The target is a DUF2283 domain-containing protein from Synechocystis. Its binding site combines an exposed, acidic β-strand with a neighbouring surface of small, nonpolar and acidic side chains.

Target sequence: MNNIEYDPEVDSAYFRVADQPGIDSEEITDGIIVDYDQDDNVVAIELLGVQTINPNDFQKLESLIPQSALAQLQEWLPKLAIAISC

Starting minibinder, 69 residues: PIRRIRFKEGNEPIAEAIVEPDPDDPDGNYIRIYFRLLESGEIFVVRAPYSETRKAIRLGKEEIKEKLQ

Co-folded model of the target and the binder:
Amino acid sequence: MNNIEYDPEVDSAYFRVADQPGIDSEEITDGIIVDYDQDDNVVAIELLGVQTINPNDFQKLESLIPQSALAQLQEWLPKLAIAISC
Amino acid sequence: PIRRIRFKEGNEPIAEAIVEPDPDDPDGNYIRIYFRLLESGEIFVVRAPYSETRKAIRLGKEEIKEKLQ
Repeated sequence: MNNIEYDPEVDSAYFRVADQPGIDSEEITDGIIVDYDQDDNVVAIELLGVQTINPNDFQKLESLIPQSALAQLQEWLPKLAIAISC
Repeated sequence: PIRRIRFKEGNEPIAEAIVEPDPDDPDGNYIRIYFRLLESGEIFVVRAPYSETRKAIRLGKEEIKEKLQ
């Protein structure tokens, strides 16, 4: 099961961390939004404009999501960026 | 359900958005997003299909940035 969904028409990605729906979201830096459930647990990461996001800003997720989840995201994003750039 | 998004610059809140179903859409295919700039209290609205929710959020965020310089 893929934890990452990308919509090329709007250059946005959704990375699921947990199964609960997000009801409160916070933009932690430009283009990176953390989704929380009602108990303030991180449930997803949303990326707005993947091609425009500063790659250095992904390190800000290190304290917010499990390292295994961050590693999946960081591994997947370069493959996506190559596909978009043609 | 209603969703809230908090936009920040560094650790400072600058704006928030409330996402809700568009009450004028009888088929339930559209959303309405209310963006509010915290300093001025200005509110603007973006409407979009559910499939374009992330695009609508991105567009509203760009408008916030333009309004704040």

All structures and changes in binding described here were computed, not measured.

In the starting model, the binder's first strand paired with target I23, S25 and E27 through the backbones of R4 and R6, while binder R3, R4, R6 and K8 formed salt bridges. The binder's first helix lay across target V10, Y14 and L48 and reached target E27 and D30. Each mutant was made from the best design so far, the incumbent, and compared with it. Replacements always refer to the binder.

## Mutant 1: R54L

R54L was predicted to bind more tightly than the starting design and became the incumbent. The helix arginine had rested against target Y14, whereas leucine settled against target S12 and A13, and binder L59 gained contact with target V10. A compact nonpolar side chain probably suited these small residues better than a long, charged one.

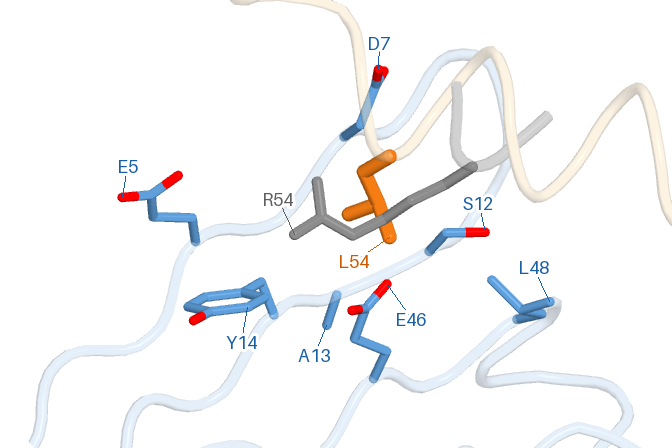
R54L near target S12, A13 and Y14, with the old side chain gray, the new one orange and target residues blue. Here and below, any dashes link polar atoms that lie close in one sampled model; some don't hold up in repeat predictions, and the text doesn't count them.

## Mutant 2: L54V

L54V was expected to weaken the complex greatly. Valine lost leucine's fit against target S12 and A13 and only grazed target S12, Y14, E46 and L48. Being nonpolar was apparently not enough: valine is a carbon shorter and probably lacked the reach.

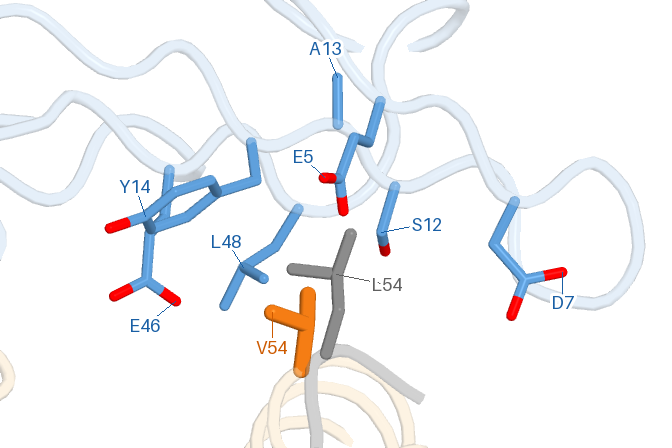
L54V beside target S12, A13, Y14, E46 and L48.

## Mutant 3: I57F+R58Q

With I57F+R58Q, the binder was expected to bind far less tightly. In the helix, phenylalanine still met target L48. Glutamine kept the hydrogen bond to the backbone of target V10 but lost arginine's packing against V10 and L48, and binder K55 lost its salt bridge to target E9. Either the bulkier ring or the shorter glutamine could have unsettled the helix.

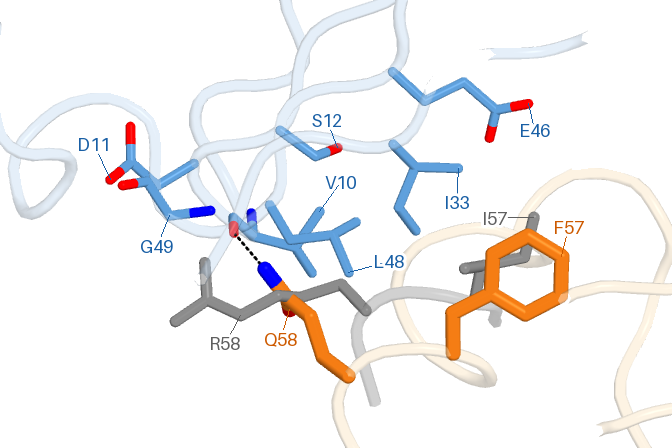
I57F+R58Q with target V10, I33 and L48.

## Mutant 4: L59M+K61R

Grafting L59M+K61R onto the incumbent loosened its predicted grip. Methionine gave up leucine's contact with target V10, while arginine reproduced lysine's packing and its salt bridges to target E27 and D30. The visible loss was thus at position 59, although neither helix replacement was tested alone.

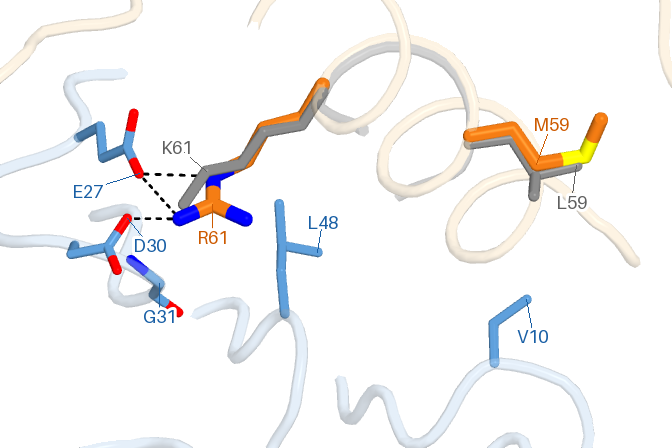
L59M+K61R with target V10, E27, D30 and L48.

## Mutant 5: I5H+L54K

I5H+L54K was flagged as probably far looser than the incumbent. Binder I5 had lain against target S25, and L54 against target S12 and A13. The mutant could not be placed reliably, so its contacts were unknown. Losing nonpolar side chains from both strand and helix was a plausible cause.

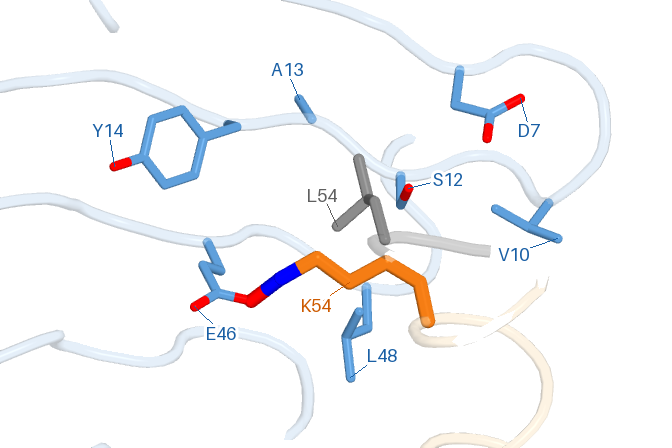
L54K near target S12, A13 and Y14.

## Mutant 6: K55F

For the binder carrying K55F, predicted association was disfavored relative to the incumbent. Phenylalanine preserved the helix's contact with target V10 at this position but could not replace lysine's salt bridge to target E9. Binder R58 and L59 also stopped packing against V10, suggesting that the ring was a poor trade for a positive charge beside this loop.

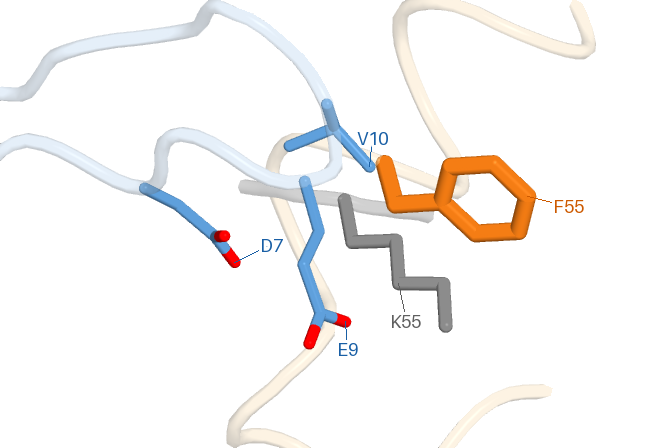
K55F beside target D7, E9 and V10.

## Mutant 7: R3E+K8R

R3E+K8R was predicted to bind much more loosely than the incumbent. On the strand, R3 had formed salt bridges with target D35 and E46. Glutamate kept the hydrogen bond to target S25 but put a negative charge beside both acids. Since binder R8 retained the bridge to target E26, repulsion at position 3 was the likelier cause, though it was not isolated.

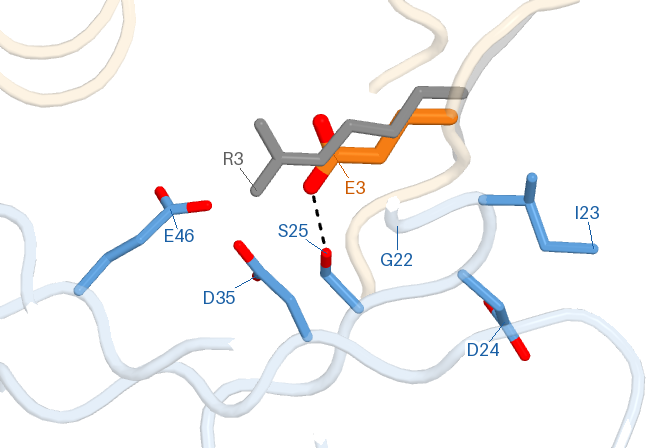
R3E with target I23, S25, D35 and E46.

## Mutant 8: R6V+K55E

R6V+K55E was expected to weaken the complex substantially. Valine maintained backbone pairing with target S25 and E27 but lost arginine's salt bridge to target D24 and its contact with E26. On the helix, E55 still touched target V10 but no longer bridged to target E9. Backbone pairing apparently could not make up for the lost charge pairs.

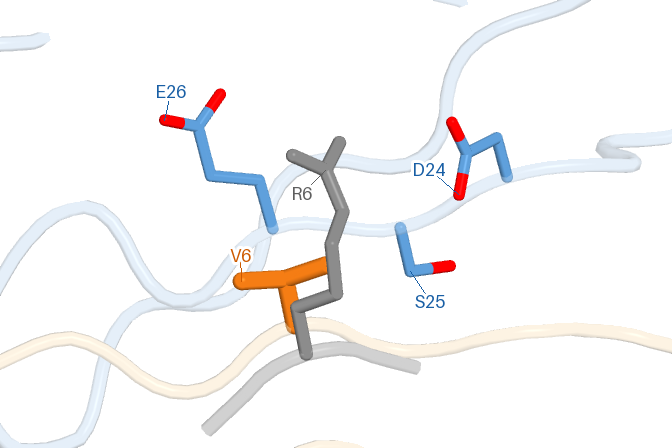
R6V alongside target D24, S25 and E26.

## Mutant 9: K8E+L54R

With K8E+L54R, the binder was expected to bind far less tightly. Strand position 8 exchanged a salt bridge with target E26 for a close approach of like charges. Binder R54 left target S12 and A13 for Y14 and formed salt bridges with target E5 and E46. These new bridges seemingly did not offset the repulsion and the loss of leucine.

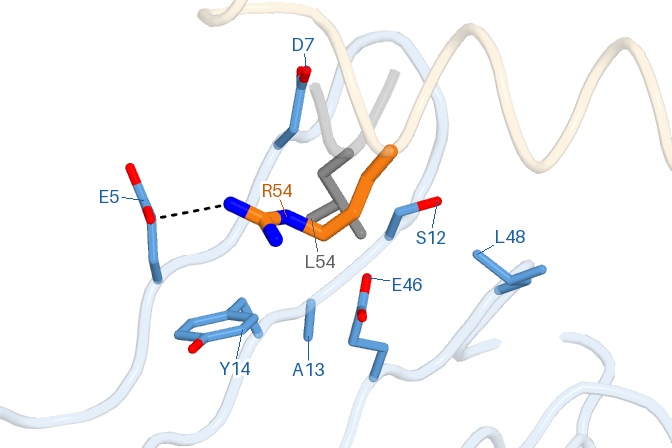
L54R among target E5, S12, A13, Y14 and E46.

## Mutant 10: K55E

Introducing K55E alone loosened the incumbent's predicted grip. Contact with target V10 survived, but the salt bridge to target E9 disappeared, as it had with phenylalanine, which supported a role for the positive charge. The penalty was smaller than for R6V+K55E, implying that R6V had added a cost of its own.

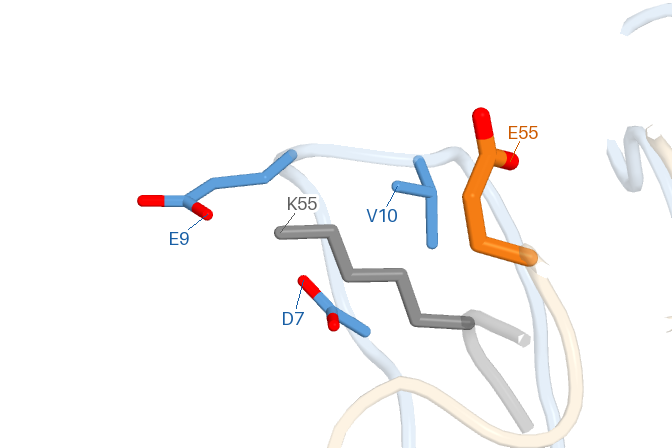
K55E beside target D7, E9 and V10.

## Mutant 11: L54E+L59V

L54E+L59V came out as probably much looser than the incumbent. Glutamate touched target S12 and L48 but lost A13 and sat near the like charge of target E46. Valine did not maintain leucine's contact with target V10. Repulsion and poorer helix packing may both have contributed.

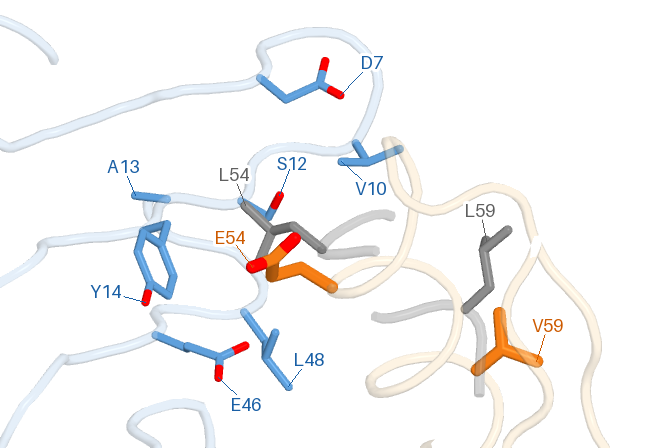
L54E+L59V with target V10, S12, E46 and L48.

## Mutant 12: K8R+L54R

For the binder carrying K8R+L54R, computed association was strongly disfavored. R8 kept the salt bridge to target E26 but lost the backbone hydrogen bond to E27. Binder R54 again traded target S12 and A13 for Y14, with a bridge to target E5. A large loss even with position 8 still positive pointed again to the value of leucine at 54.

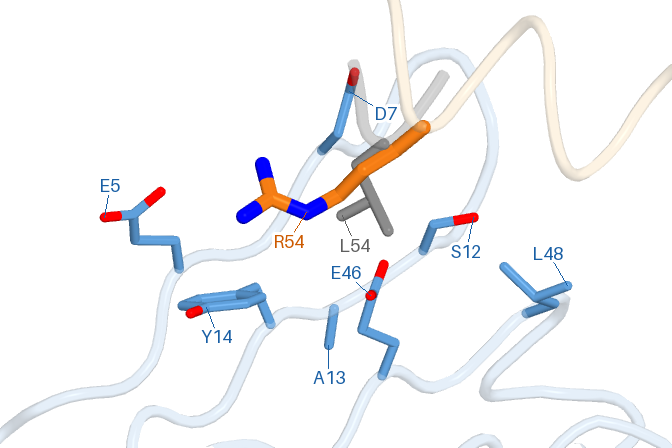
L54R near target E5, S12, A13 and Y14.

## Mutant 13: R58K+K61Y

R58K+K61Y was predicted to bind more tightly, and both replacements joined R54L in the incumbent. Lysine preserved arginine's contacts with target V10 and L48. Tyrosine gave up the salt bridges to target E27 and D30, but stayed against E27 and L48 and hydrogen-bonded to E27 and the backbone of target G31. A ring with a polar tip plausibly suited this mixed surface, although the gain belonged to the pair.

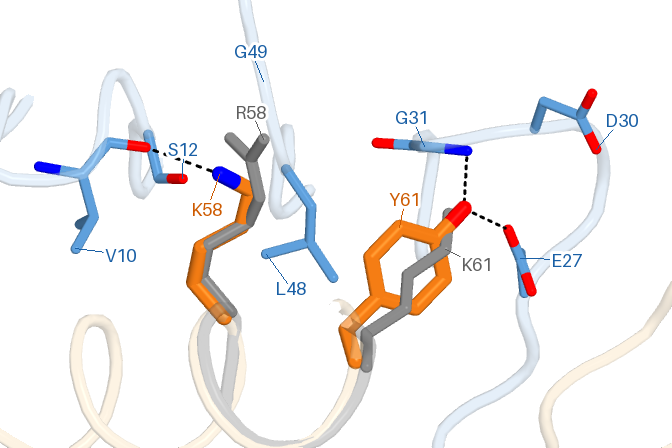
R58K+K61Y with target V10, E27, D30, G31 and L48.

## Mutant 14: E12R

E12R was expected to leave the strength of the complex about unchanged and was not kept. Neither side chain at this position on the binder's second strand made lasting contact with the target, which probably explained why even a charge reversal mattered so little.

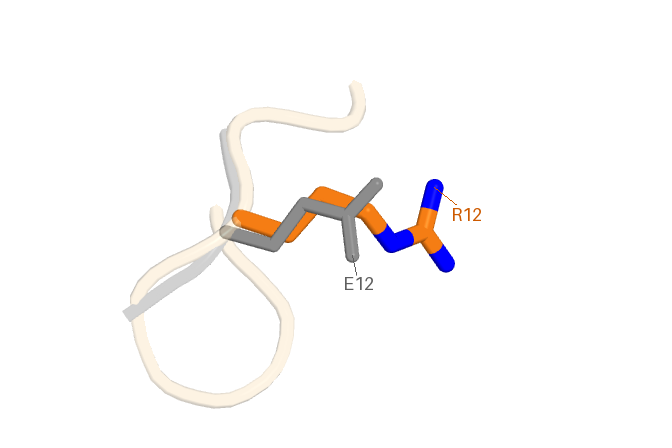
E12R, with no target residue close enough to be drawn.

## Mutant 15: R4E+I5E

With R4E+I5E, the binder was expected to bind much less tightly. R4 had paired with the backbone of target I23 and S25, and I5 had rested against target S25 and I33. No dependable arrangement of the complex emerged, so repulsion between the new glutamates and the acidic target strand remained a chemical inference.

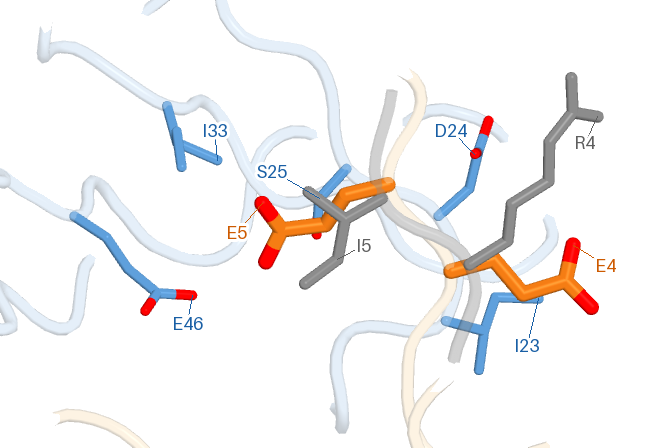
R4E+I5E laid onto the earlier design's pose, near target I23, D24, S25, I33 and E46.

## Mutant 16: I5H

Placing I5H on the incumbent greatly loosened its predicted grip. Histidine retained isoleucine's contacts with target S25 and I33 and added a hydrogen bond to target E46, so the contacts did not explain the loss. Possibly a polar ring was costlier to bury, or suited the strand less well than β-branched isoleucine.

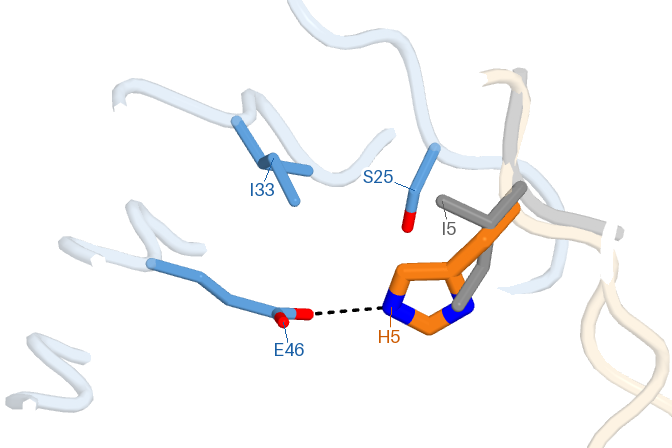
I5H with target S25, I33 and E46.

## Mutant 17: K8R+E9D

K8R+E9D was probably indistinguishable from the incumbent in predicted binding and was not kept. Arginine preserved lysine's contacts with target E26 and E27, and binder R6 gained a salt bridge to E26. Binder position 9, previously without a stable contact, now held a negative charge near target D30. The effects may have cancelled, or each may have been small.

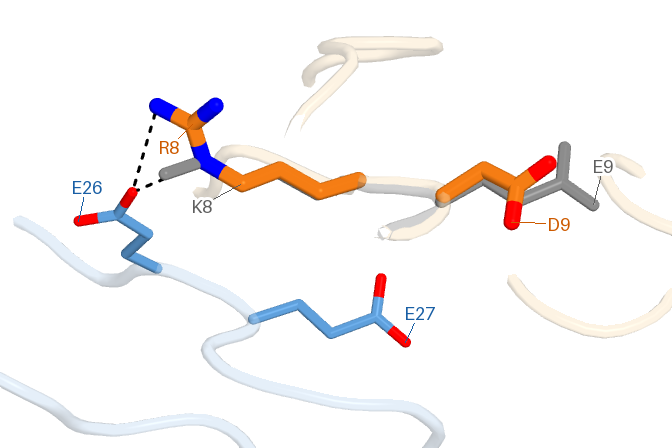
K8R+E9D beside target E26 and E27.

## Mutant 18: K8R+E62D

For the binder carrying K8R+E62D, predicted association was favored, and it became the incumbent. R8 kept the salt bridge to target E26 and the backbone hydrogen bond to E27. Binder R6 again gained a bridge to E26, while K58 lost its hydrogen bond to target V10. Helix position 62 had no persistent target contact before or after, so the contacts did not clearly explain the gain, and neither replacement could be credited alone.

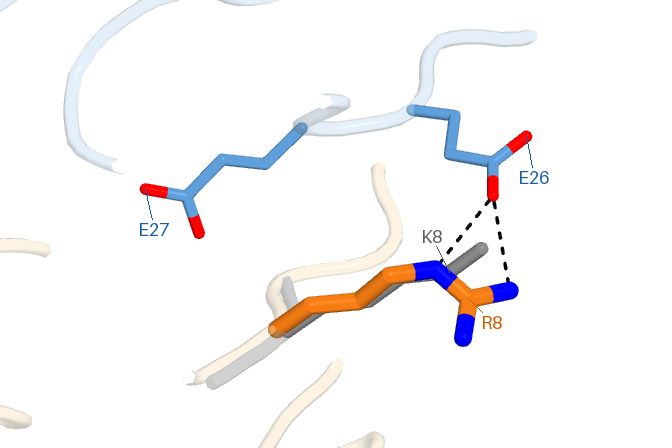
K8R beside target E26 and E27.

## Mutant 19: L54F+K55E

L54F+K55E was predicted to bind far more loosely than the incumbent. Phenylalanine lay against target E5 and Y14 instead of S12 and A13, perhaps being too large for leucine's place. Binder E55 lost the bridge to target E9 and approached the like charge of target D7. K55E had already been unfavorable alone, so the ring's share was uncertain.

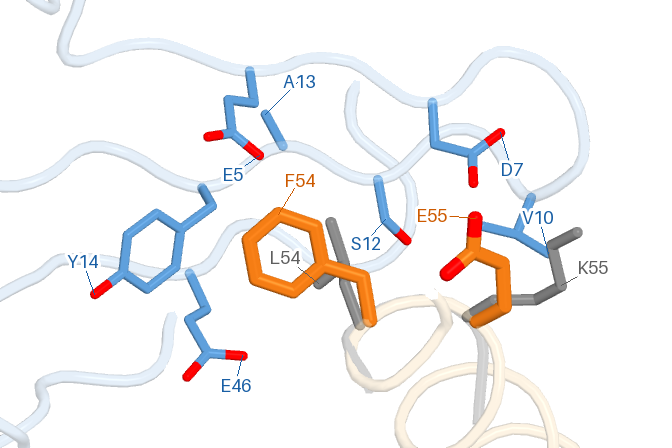
L54F+K55E with target E5, D7, V10, S12, A13 and Y14.

## What the target wants from a binder

The best design carried K8R+R54L+R58K+K61Y+E62D. It was predicted to bind far better than the start, and its interface was modelled with confidence.

Final sequence: PIRRIRFREGNEPIAEAIVEPDPDDPDGNYIRIYFRLLESGEIFVVRAPYSETLKAIKLGYDEIKEKLQ

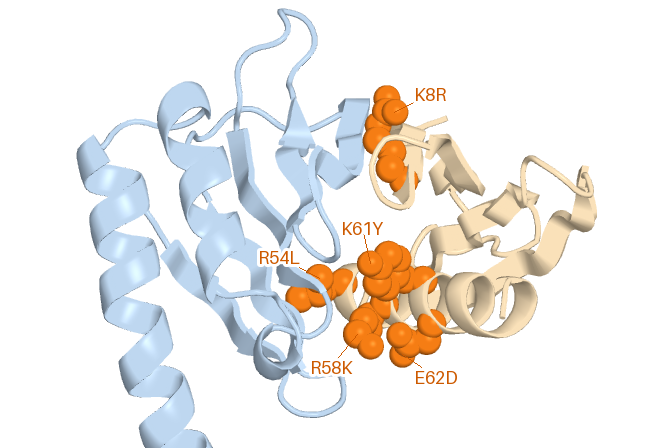
The final complex, with the target pale blue, the binder pale orange and side chains that differ from the start as orange spheres.

The predictions favored a binder strand that paired with the target's backbone through positions 4 and 6 and offered positive charges to its acids: R3 to target D35 and E46, R4 and R6 to target D24, and R6 and R8 to target E26. Amid these charges, position 5 did best as nonpolar isoleucine.

On the helix, they favored leucine at 54 against target S12 and A13, and lysine at 55 beside target E9 and V10. Binder I57 and K58 covered target L48, while Y61, adopted together with K58, combined packing with hydrogen bonds to target E27 and G31.

The predictions argued against histidine at 5, against losing the positive charge at 6 or 55, and against a shorter or charged side chain at 54. On the weaker evidence of paired replacements, they also discouraged aromatic rings at 54 and 57 and acidic residues at the strand's contact positions.